The target is a bacterial Big-1 domain-containing protein, possibly a single domain of it.

Target sequence: MIVVYDKRTNELVGVAMEVIDNGTSRQPTLEELYPDRDRSNLGFLHVKDSPKYALHPDRWQAKFDESGTPVGIERRPTPLRLYLATDAIDTDGDDLPELIADGQSKATITVEVKYARGDLFTEELTLNFKTTGGALSARRVTTNTGQATVELTSSLETVSVTVEVSAEGATSSSLGFEFMPRKQ

Starting minibinder sequence: SLIEEWQKKFDKLVEKVNKGNVDSEDELWELIKKGREELKKNKGSFIVIFEEDDEELLEALVLDLREIRKR

Backbone model:
Amino acid sequence: MIVVYDKRTNELVGVAMEVIDNGTSRQPTLEELYPDRDRSNLGFLHVKDSPKYALHPDRWQAKFDESGTPVGIERRPTPLRLYLATDAIDTDGDDLPELIADGQSKATITVEVKYARGDLFTEELTLNFKTTGGALSARRVTTNTGQATVELTSSLETVSVTVEVSAEGATSSSLGFEFMPRKQ
Amino acid sequence: SLIEEWQKKFDKLVEKVNKGNVDSEDELWELIKKGREELKKNKGSFIVIFEEDDEELLEALVLDLREIRKR
Repeated sequence: MIVVYDKRTNELVGVAMEVIDNGTSRQPTLEELYPDRDRSNLGFLHVKDSPKYALHPDRWQAKFDESGTPVGIERRPTPLRLYLATDAIDTDGDDLPELIADGQSKATITVEVKYARGDLFTEELTLNFKTTGGALSARRVTTNTGQATVELTSSLETVSVTVEVSAEGATSSSLGFEFMPRKQ
Repeated sequence: SLIEEWQKKFDKLVEKVNKGNVDSEDELWELIKKGREELKKNKGSFIVIFEEDDEELLEALVLDLREIRKR
């Protein structure tokens, strides 16, 4: 198939399979694909037929060697965003979810992975979790359909803690918790 | 017609792919390959072009080569 990119941005303009021309397969020309467009800003590559480039052209860009020669296709450096949520309740209204500092109280933390425009990122992504206190059920989790969960268990200390999540290609994100004494 | 039935399946699968249905990606790819085989047998002419729209949604176009050459 042919992959067409914009020389100014390196982003994919379009992807076309080999043309069926009167029963015979051949590669299309840029003139056939874009007859009414200024083609001076278009580059192209021939690659093996692949659904990942064809069905998701927005995720890819042209790759160049040190000479500026196009040599392949690579993932665009568009940062993914990690959105954290929890079932723990903020009872004092300061935007910090609370757990009882008894070493046994638990919160579920859910992460959603999205593109910068808000679309769900449904491919598998390995997430790395860190906390400044308490215990996490896992430090590394792979997403399923753009989501993953971990469990935070409180310590015995009355402290504020931060849970941080990171992944390759994503901006790190964090969520704070307070471990509180039991009220009498 | 057979072409109209193929096109309806094609458009429906593109819509599902845009909604994030992963299983529909394989179905769409197989439907395209099957359509290409049928056109080879019937000496048909066509091209499939994949692009994104302003919302980064997949647009997939099936064009007759004679229509492209007249553009």

All structures and binding outcomes here are computer predictions, not measurements.

What does K43N do in the loop before the binder's first strand? Computed binding stays about the same. Lys43 rests against the target's Asn22, whereas the shorter, uncharged asparagine only brushes target Asn22 and Gly23. The lysine contact seems to contribute little, and the starting design remains the parent sequence, the one on which the next swap is made.

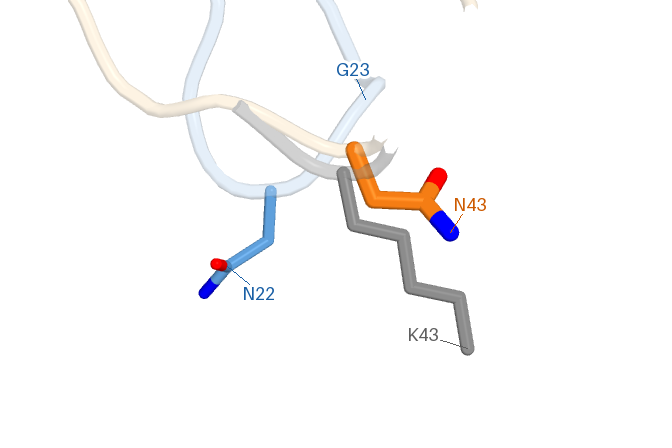
K43N near target Asn22 and Gly23, with the old side chain in gray, the new one in orange and target residues in blue. Only one of the repeated predictions is pictured each time, with dashes for its possible hydrogen bonds; some don't hold up in repeat predictions, and the text doesn't count them.

Does reversing a charge with D54K make a difference? Predicted affinity is essentially unchanged. Neither aspartate nor lysine at this binder loop position keeps a steady contact with the target, so the charge has no obvious partner. Elsewhere, binder Ile47 loses touch with target Leu33 and binder Glu51 loses its hydrogen bond to target Tyr34, at no apparent cost. The swap is not kept.

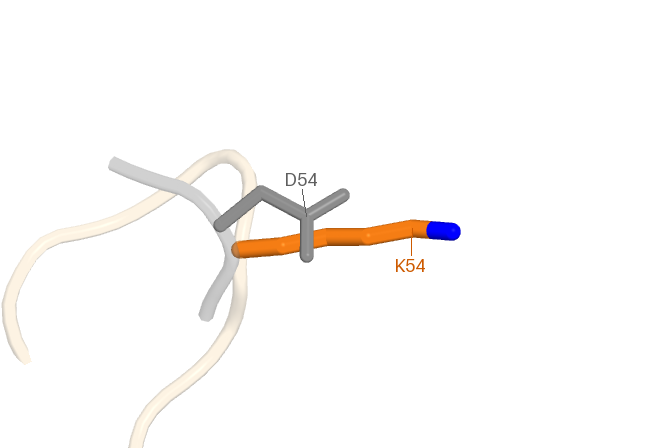
D54K, with no target residue close enough to be drawn.

How does the design fare with I68T, in the binder's third helix? The swap is predicted to be tolerated, without a gain. Ile68 leans on target Glu32, while the smaller, more polar threonine finds no lasting partner. The contact between binder Ile47 and target Leu33 also drops out. Both appear dispensable, and the parent sequence stays as it is.

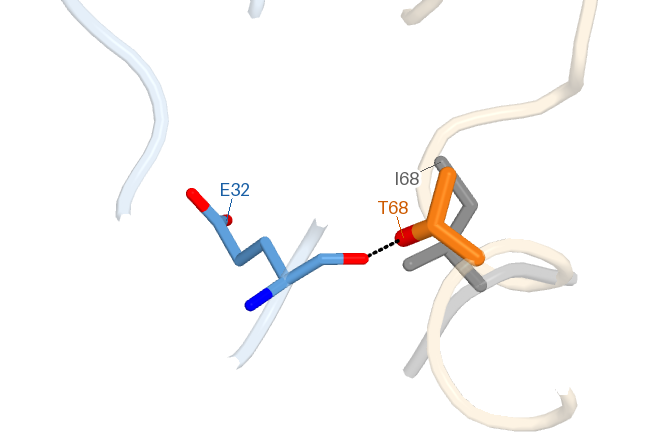
I68T beside target Glu32.

What follows from E52Q, in the binder's first strand? The predicted effect is neutral. Glu52 lies against target Asp58, bringing like charges together. Glutamine keeps that contact, removes the binder's charge and forms a hydrogen bond to the backbone of Asp58. This looks like better chemistry, and the contacts do not explain why it brings no benefit. Glu52 stays.

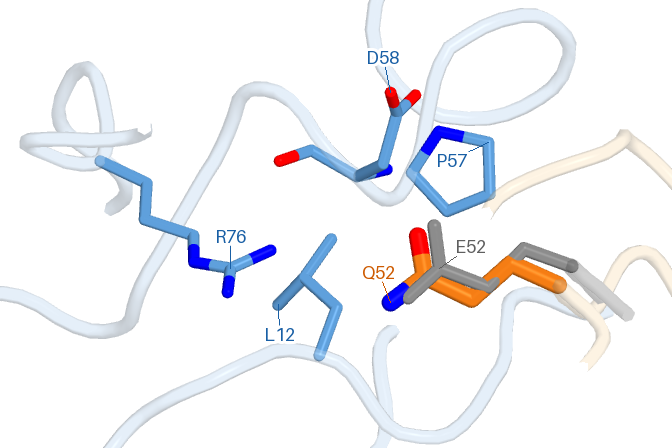
E52Q with target Leu12, Pro57, Asp58 and Arg76.

What happens with E25K, in the binder's second helix? Computed binding goes down. Like glutamate, lysine touches target Leu55 and His56 and forms a hydrogen bond to His56, but it also places a positive charge near target Arg59. Since the other contacts survive, repulsion from that arginine is the likely cause. The parent sequence keeps Glu25.

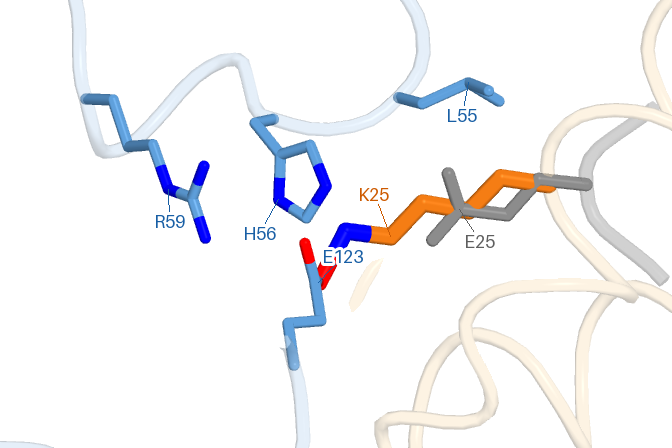
E25K among target Leu55, His56, Arg59 and Glu123.

How does F50D, in the binder's first strand, affect the design? It is predicted to impair binding severely, and the binder can no longer be placed on the target with confidence. In the parent sequence, Phe50 makes a backbone hydrogen bond with target Val15 and sets its ring against target Val15, Met17, Ala54 and Leu55. Aspartate is probably too small to cover this hydrophobic patch, and its charge would be costly to bury there. The swap is discarded.

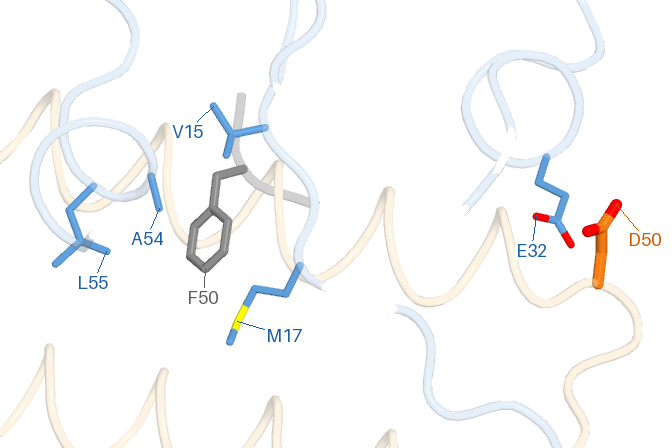
F50D laid onto the parent's pose, with target Val15, Met17, Glu32, Ala54 and Leu55.

What about I49P, one position earlier? Predicted affinity decreases sharply, and no reliable binding arrangement emerges. Ile49 touches target Leu33 and lies between binder Val48 and Phe50, whose backbones pair with the target strand at Met17 and Val15. Proline lacks an amide hydrogen and restricts the backbone to angles that fit poorly within a sheet, so it probably distorts this paired stretch. It is not carried forward.

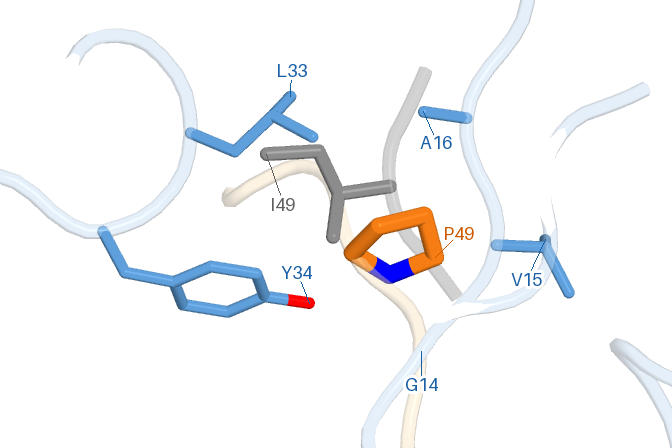
I49P with target Gly14, Val15, Ala16, Leu33 and Tyr34.

Does I47V, in the same strand, change the prediction? Computed binding holds roughly level. Ile47 reaches target Ala16, Val19, Pro28 and Leu33, while valine, one carbon smaller, retains only Val19. Valine is still hydrophobic and well suited to a strand, which may be enough here: a side chain with many neighbours does not necessarily need them all. The parent sequence is unchanged.

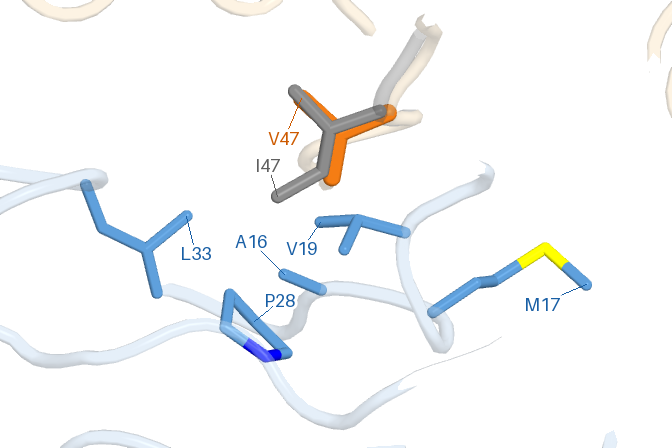
I47V with target Ala16, Met17, Val19, Pro28 and Leu33.

What is the effect of F50A on the binder? The predicted effect is strongly negative, with no dependable placement on the target. Alanine adds no charge and can still make backbone hydrogen bonds, but its methyl group cannot replace the ring that lies against target Val15, Met17, Ala54 and Leu55. This suggests that the nonpolar bulk itself is needed, so Phe50 stays.

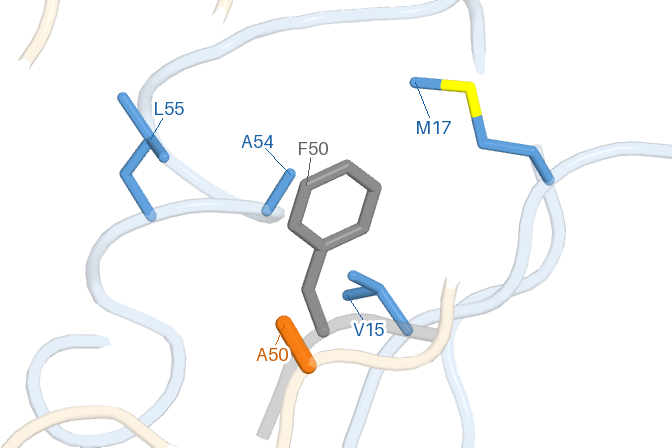
F50A with target Val15, Met17, Ala54 and Leu55.

And how does F50Y fare? This swap is predicted to be very damaging, again leaving the binder's position uncertain. Tyrosine keeps the aromatic ring and adds only a hydroxyl group. The site formed by target Val15, Met17, Ala54 and Leu55 may have no room for that group, or no hydrogen-bonding partner for it. Together, the variants point to a need for both close fit and nonpolar character. Phe50 is retained.

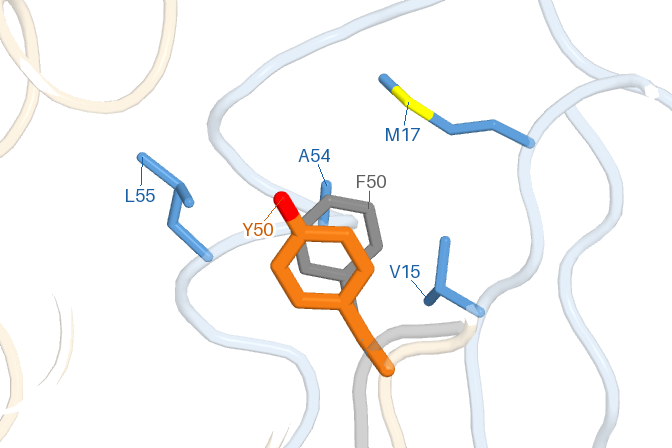
F50Y with target Val15, Met17, Ala54 and Leu55.

What comes of E56K, in the binder's second strand? Predicted affinity hardly moves. Glu56 sits near the like-charged target Asp58, but lysine forms no salt bridge in its place and has no steady target contact. Binder Glu52 gains a contact with target Pro57, while the binder's Ile47 and Glu51 lose their links to target Ala16 and Tyr34, respectively. As with E52Q, removing a negative charge near Asp58 brings no predicted benefit, and the swap is dropped.

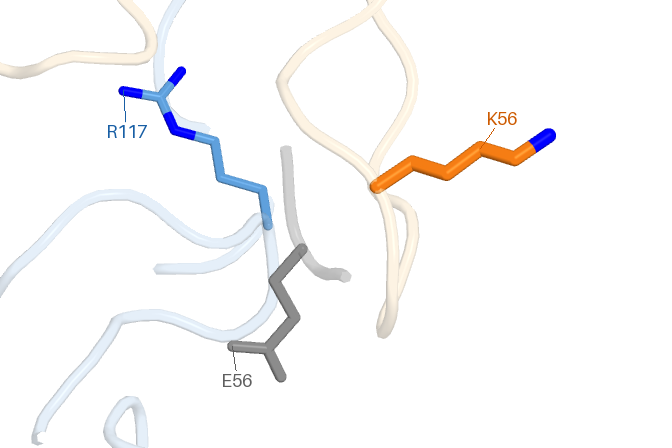
E56K with target Arg117, the old binder laid onto the new pose.

How does the design respond to K43G? The swap is predicted to be tolerated, with no advantage. Glycine barely reaches target Asn22, and the neighbouring binder residues adjust. Ser45 trades its hydrogen bond to the backbone of target Asn22 for one to target Asp21, Gly44 loses its backbone bond to target Gly23, and the Phe46 side chain loses contact with target Ile20. This end of the interface seems able to settle in several comparable ways. Lys43 remains.

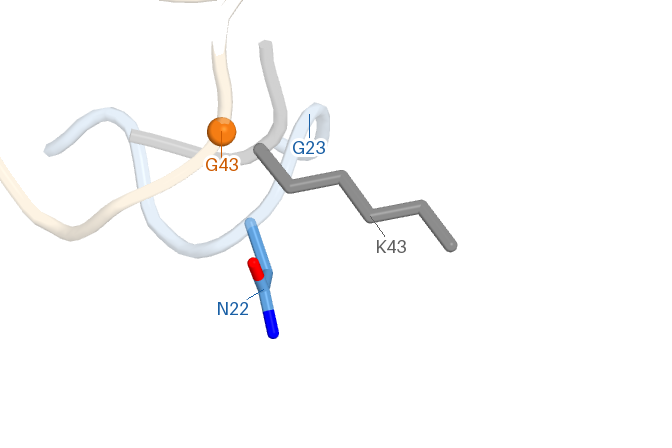
K43G near target Asn22 and Gly23.

What does V48I do in the binder's first strand? It is predicted to improve binding. Both residues make the same backbone hydrogen bond with target Met17, and no new contact appears; binder Ile47 even loses touch with target Ala16 and Leu33. The contacts therefore do not explain the gain, although the extra carbon might fill space near Met17 or steady the binder's own fold. The V48I design becomes the parent sequence.

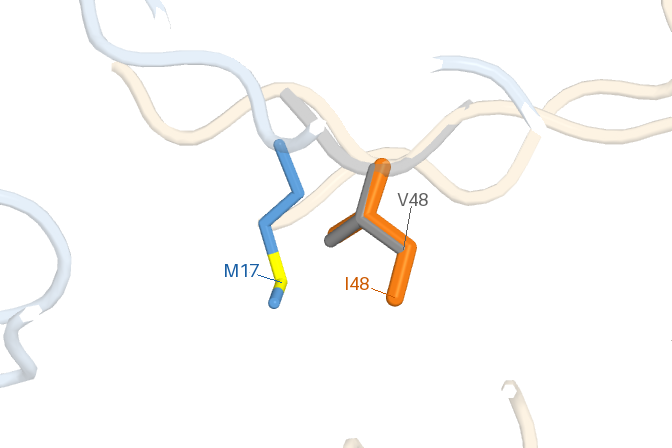
V48I beside target Met17.

What happens when I32V is added, in the binder's second helix? The predicted effect is negligible. Valine touches target Met17 just as isoleucine does, so either hydrophobic side chain seems adequate. Binder Ile47 regains target Leu33, and binder Arg69 forms a salt bridge with target Asp21, without shifting the overall result. The parent sequence still carries only V48I.

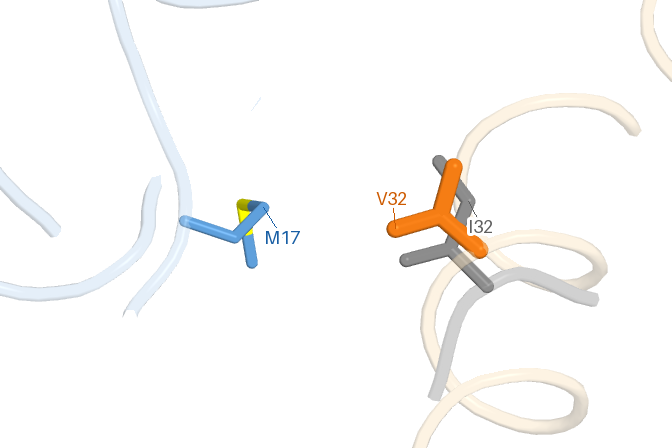
I32V beside target Met17.

How does F50Y behave now that the binder has Ile48? Computed binding goes down steeply, and once more the binder has no well-defined position on the target. The swap at 48 evidently does not help the site at target Val15, Met17, Ala54 and Leu55 accept a hydroxyl group. Seeing this in both backgrounds strengthens the inference that the site is selective for phenylalanine, which stays.

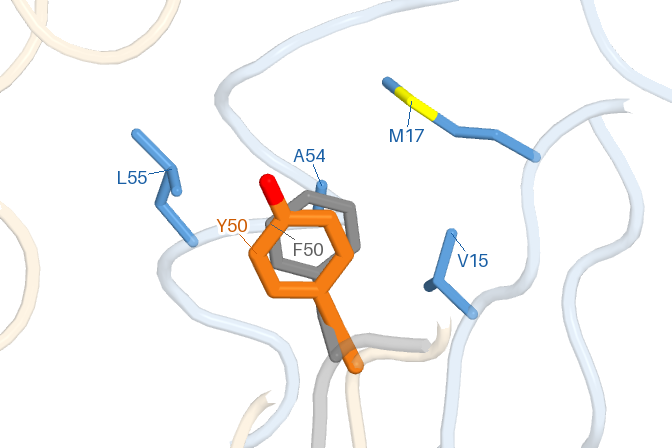
F50Y in the Ile48 background, with target Val15, Met17, Ala54 and Leu55.

What is the result of I49L, in the binder's first strand? Predicted affinity increases greatly. Where isoleucine touches target Leu33, leucine lies against target Tyr34. Binder Ile47 now meets Leu33, binder Ile48 adds a side-chain contact with target Met17, and binder Arg69 forms a salt bridge with target Asp21. In exchange, the binder's Ile32, Lys43 and Gly44 lose their links to target Met17, Asn22 and Gly23, respectively.

Leucine branches farther from the backbone than isoleucine, which may let it reach the tyrosine ring and seat the strand better, without the backbone strain expected of proline. The Ile47 and Arg69 contacts also appear with I32V, so they are unlikely to explain the gain alone. V48I+I49L becomes the parent sequence.

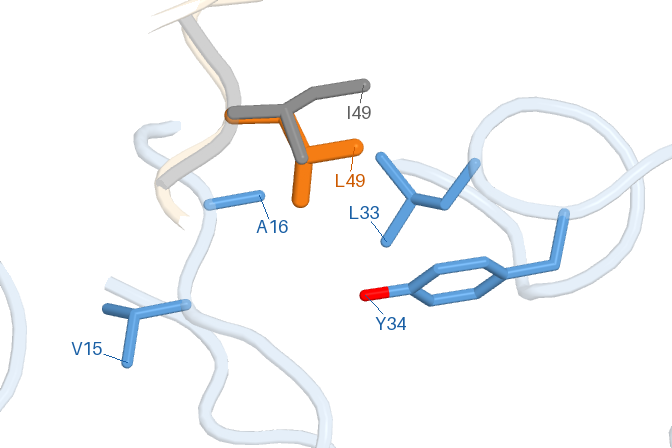
I49L with target Val15, Ala16, Leu33 and Tyr34.

How does F46R, near the start of that strand, turn out? It is predicted to impair binding. Arginine preserves the backbone hydrogen bond with target Ile20 but loses the side-chain contact that phenylalanine makes with it. Binder Leu39 now touches Ile20 and binder Gly44 regains its bond to target Gly23, yet these do not compensate. A charged side chain probably suits this hydrophobic spot poorly. Because K43G loses the same ring contact without a predicted penalty, the charge or an effect on the binder's fold may matter more than the contact itself. Phe46 is kept.

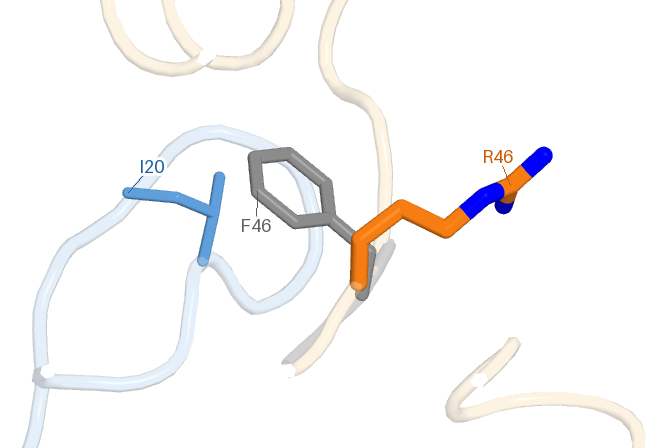
F46R beside target Ile20.

Does I68L, in the binder's third helix, alter the outcome? Computed binding is much as before. Isoleucine rests on target Glu32, while leucine only grazes target Glu32 and Pro35. Taken with I68T, this suggests a peripheral position that asks little of its side chain. The swap is not adopted.

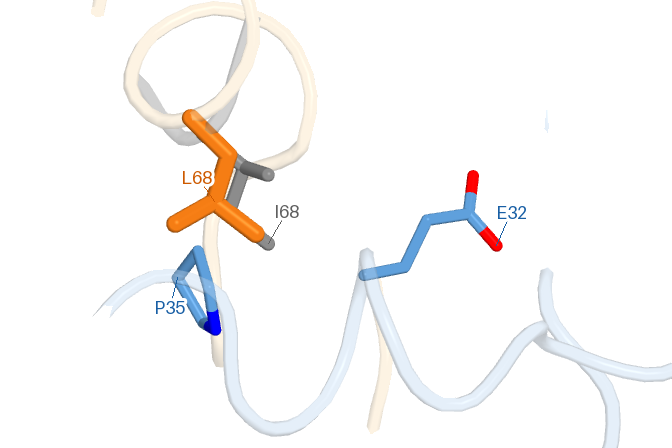
I68L near target Glu32 and Pro35.

The best design overall is V48I+I49L, with a confidently modelled interface and far better predicted binding than the start.

Final minibinder sequence: SLIEEWQKKFDKLVEKVNKGNVDSEDELWELIKKGREELKKNKGSFIILFEEDDEELLEALVLDLREIRKR

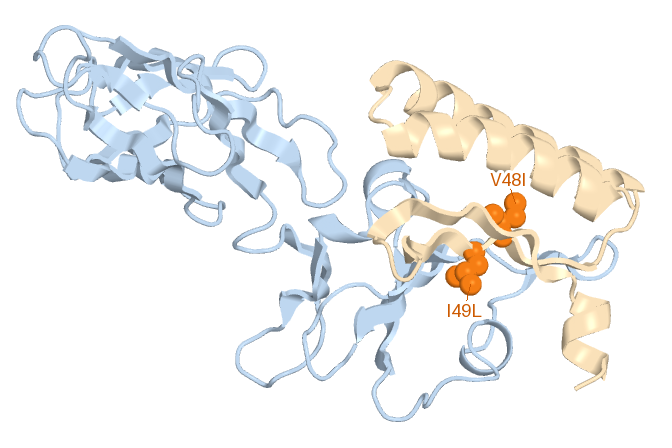
The final complex, with the target in pale blue, the binder in pale orange and the side chains changed by V48I+I49L as orange spheres.

For this target, the predictions favor a binder strand that pairs with the target's backbone, joining binder positions 46, 48 and 50 to target Ile20, Met17 and Val15, and that carries hydrophobic side chains throughout. They favor phenylalanine at 50, against target Val15, Met17, Ala54 and Leu55; leucine at 49, against target Tyr34; isoleucine at 48, beside target Met17; and phenylalanine at 46, against target Ile20. Either isoleucine or valine serves at 47.

The binder's second helix adds to this core. Glu25 forms a hydrogen bond to target His56 and is favored over lysine, and either isoleucine or valine suits position 32. Binder Leu28 and Trp29 cover the target helix around Ala54 and Leu55, and binder Arg36 touches target Met17 and Ile20, though the need for these residues is untested. Binder positions 43, 52, 54, 56 and 68 accept the swaps tried with little predicted change. The predictions argue against aspartate, alanine or tyrosine at 50, proline at 49, arginine at 46, and lysine at 25, where its charge comes close to target Arg59.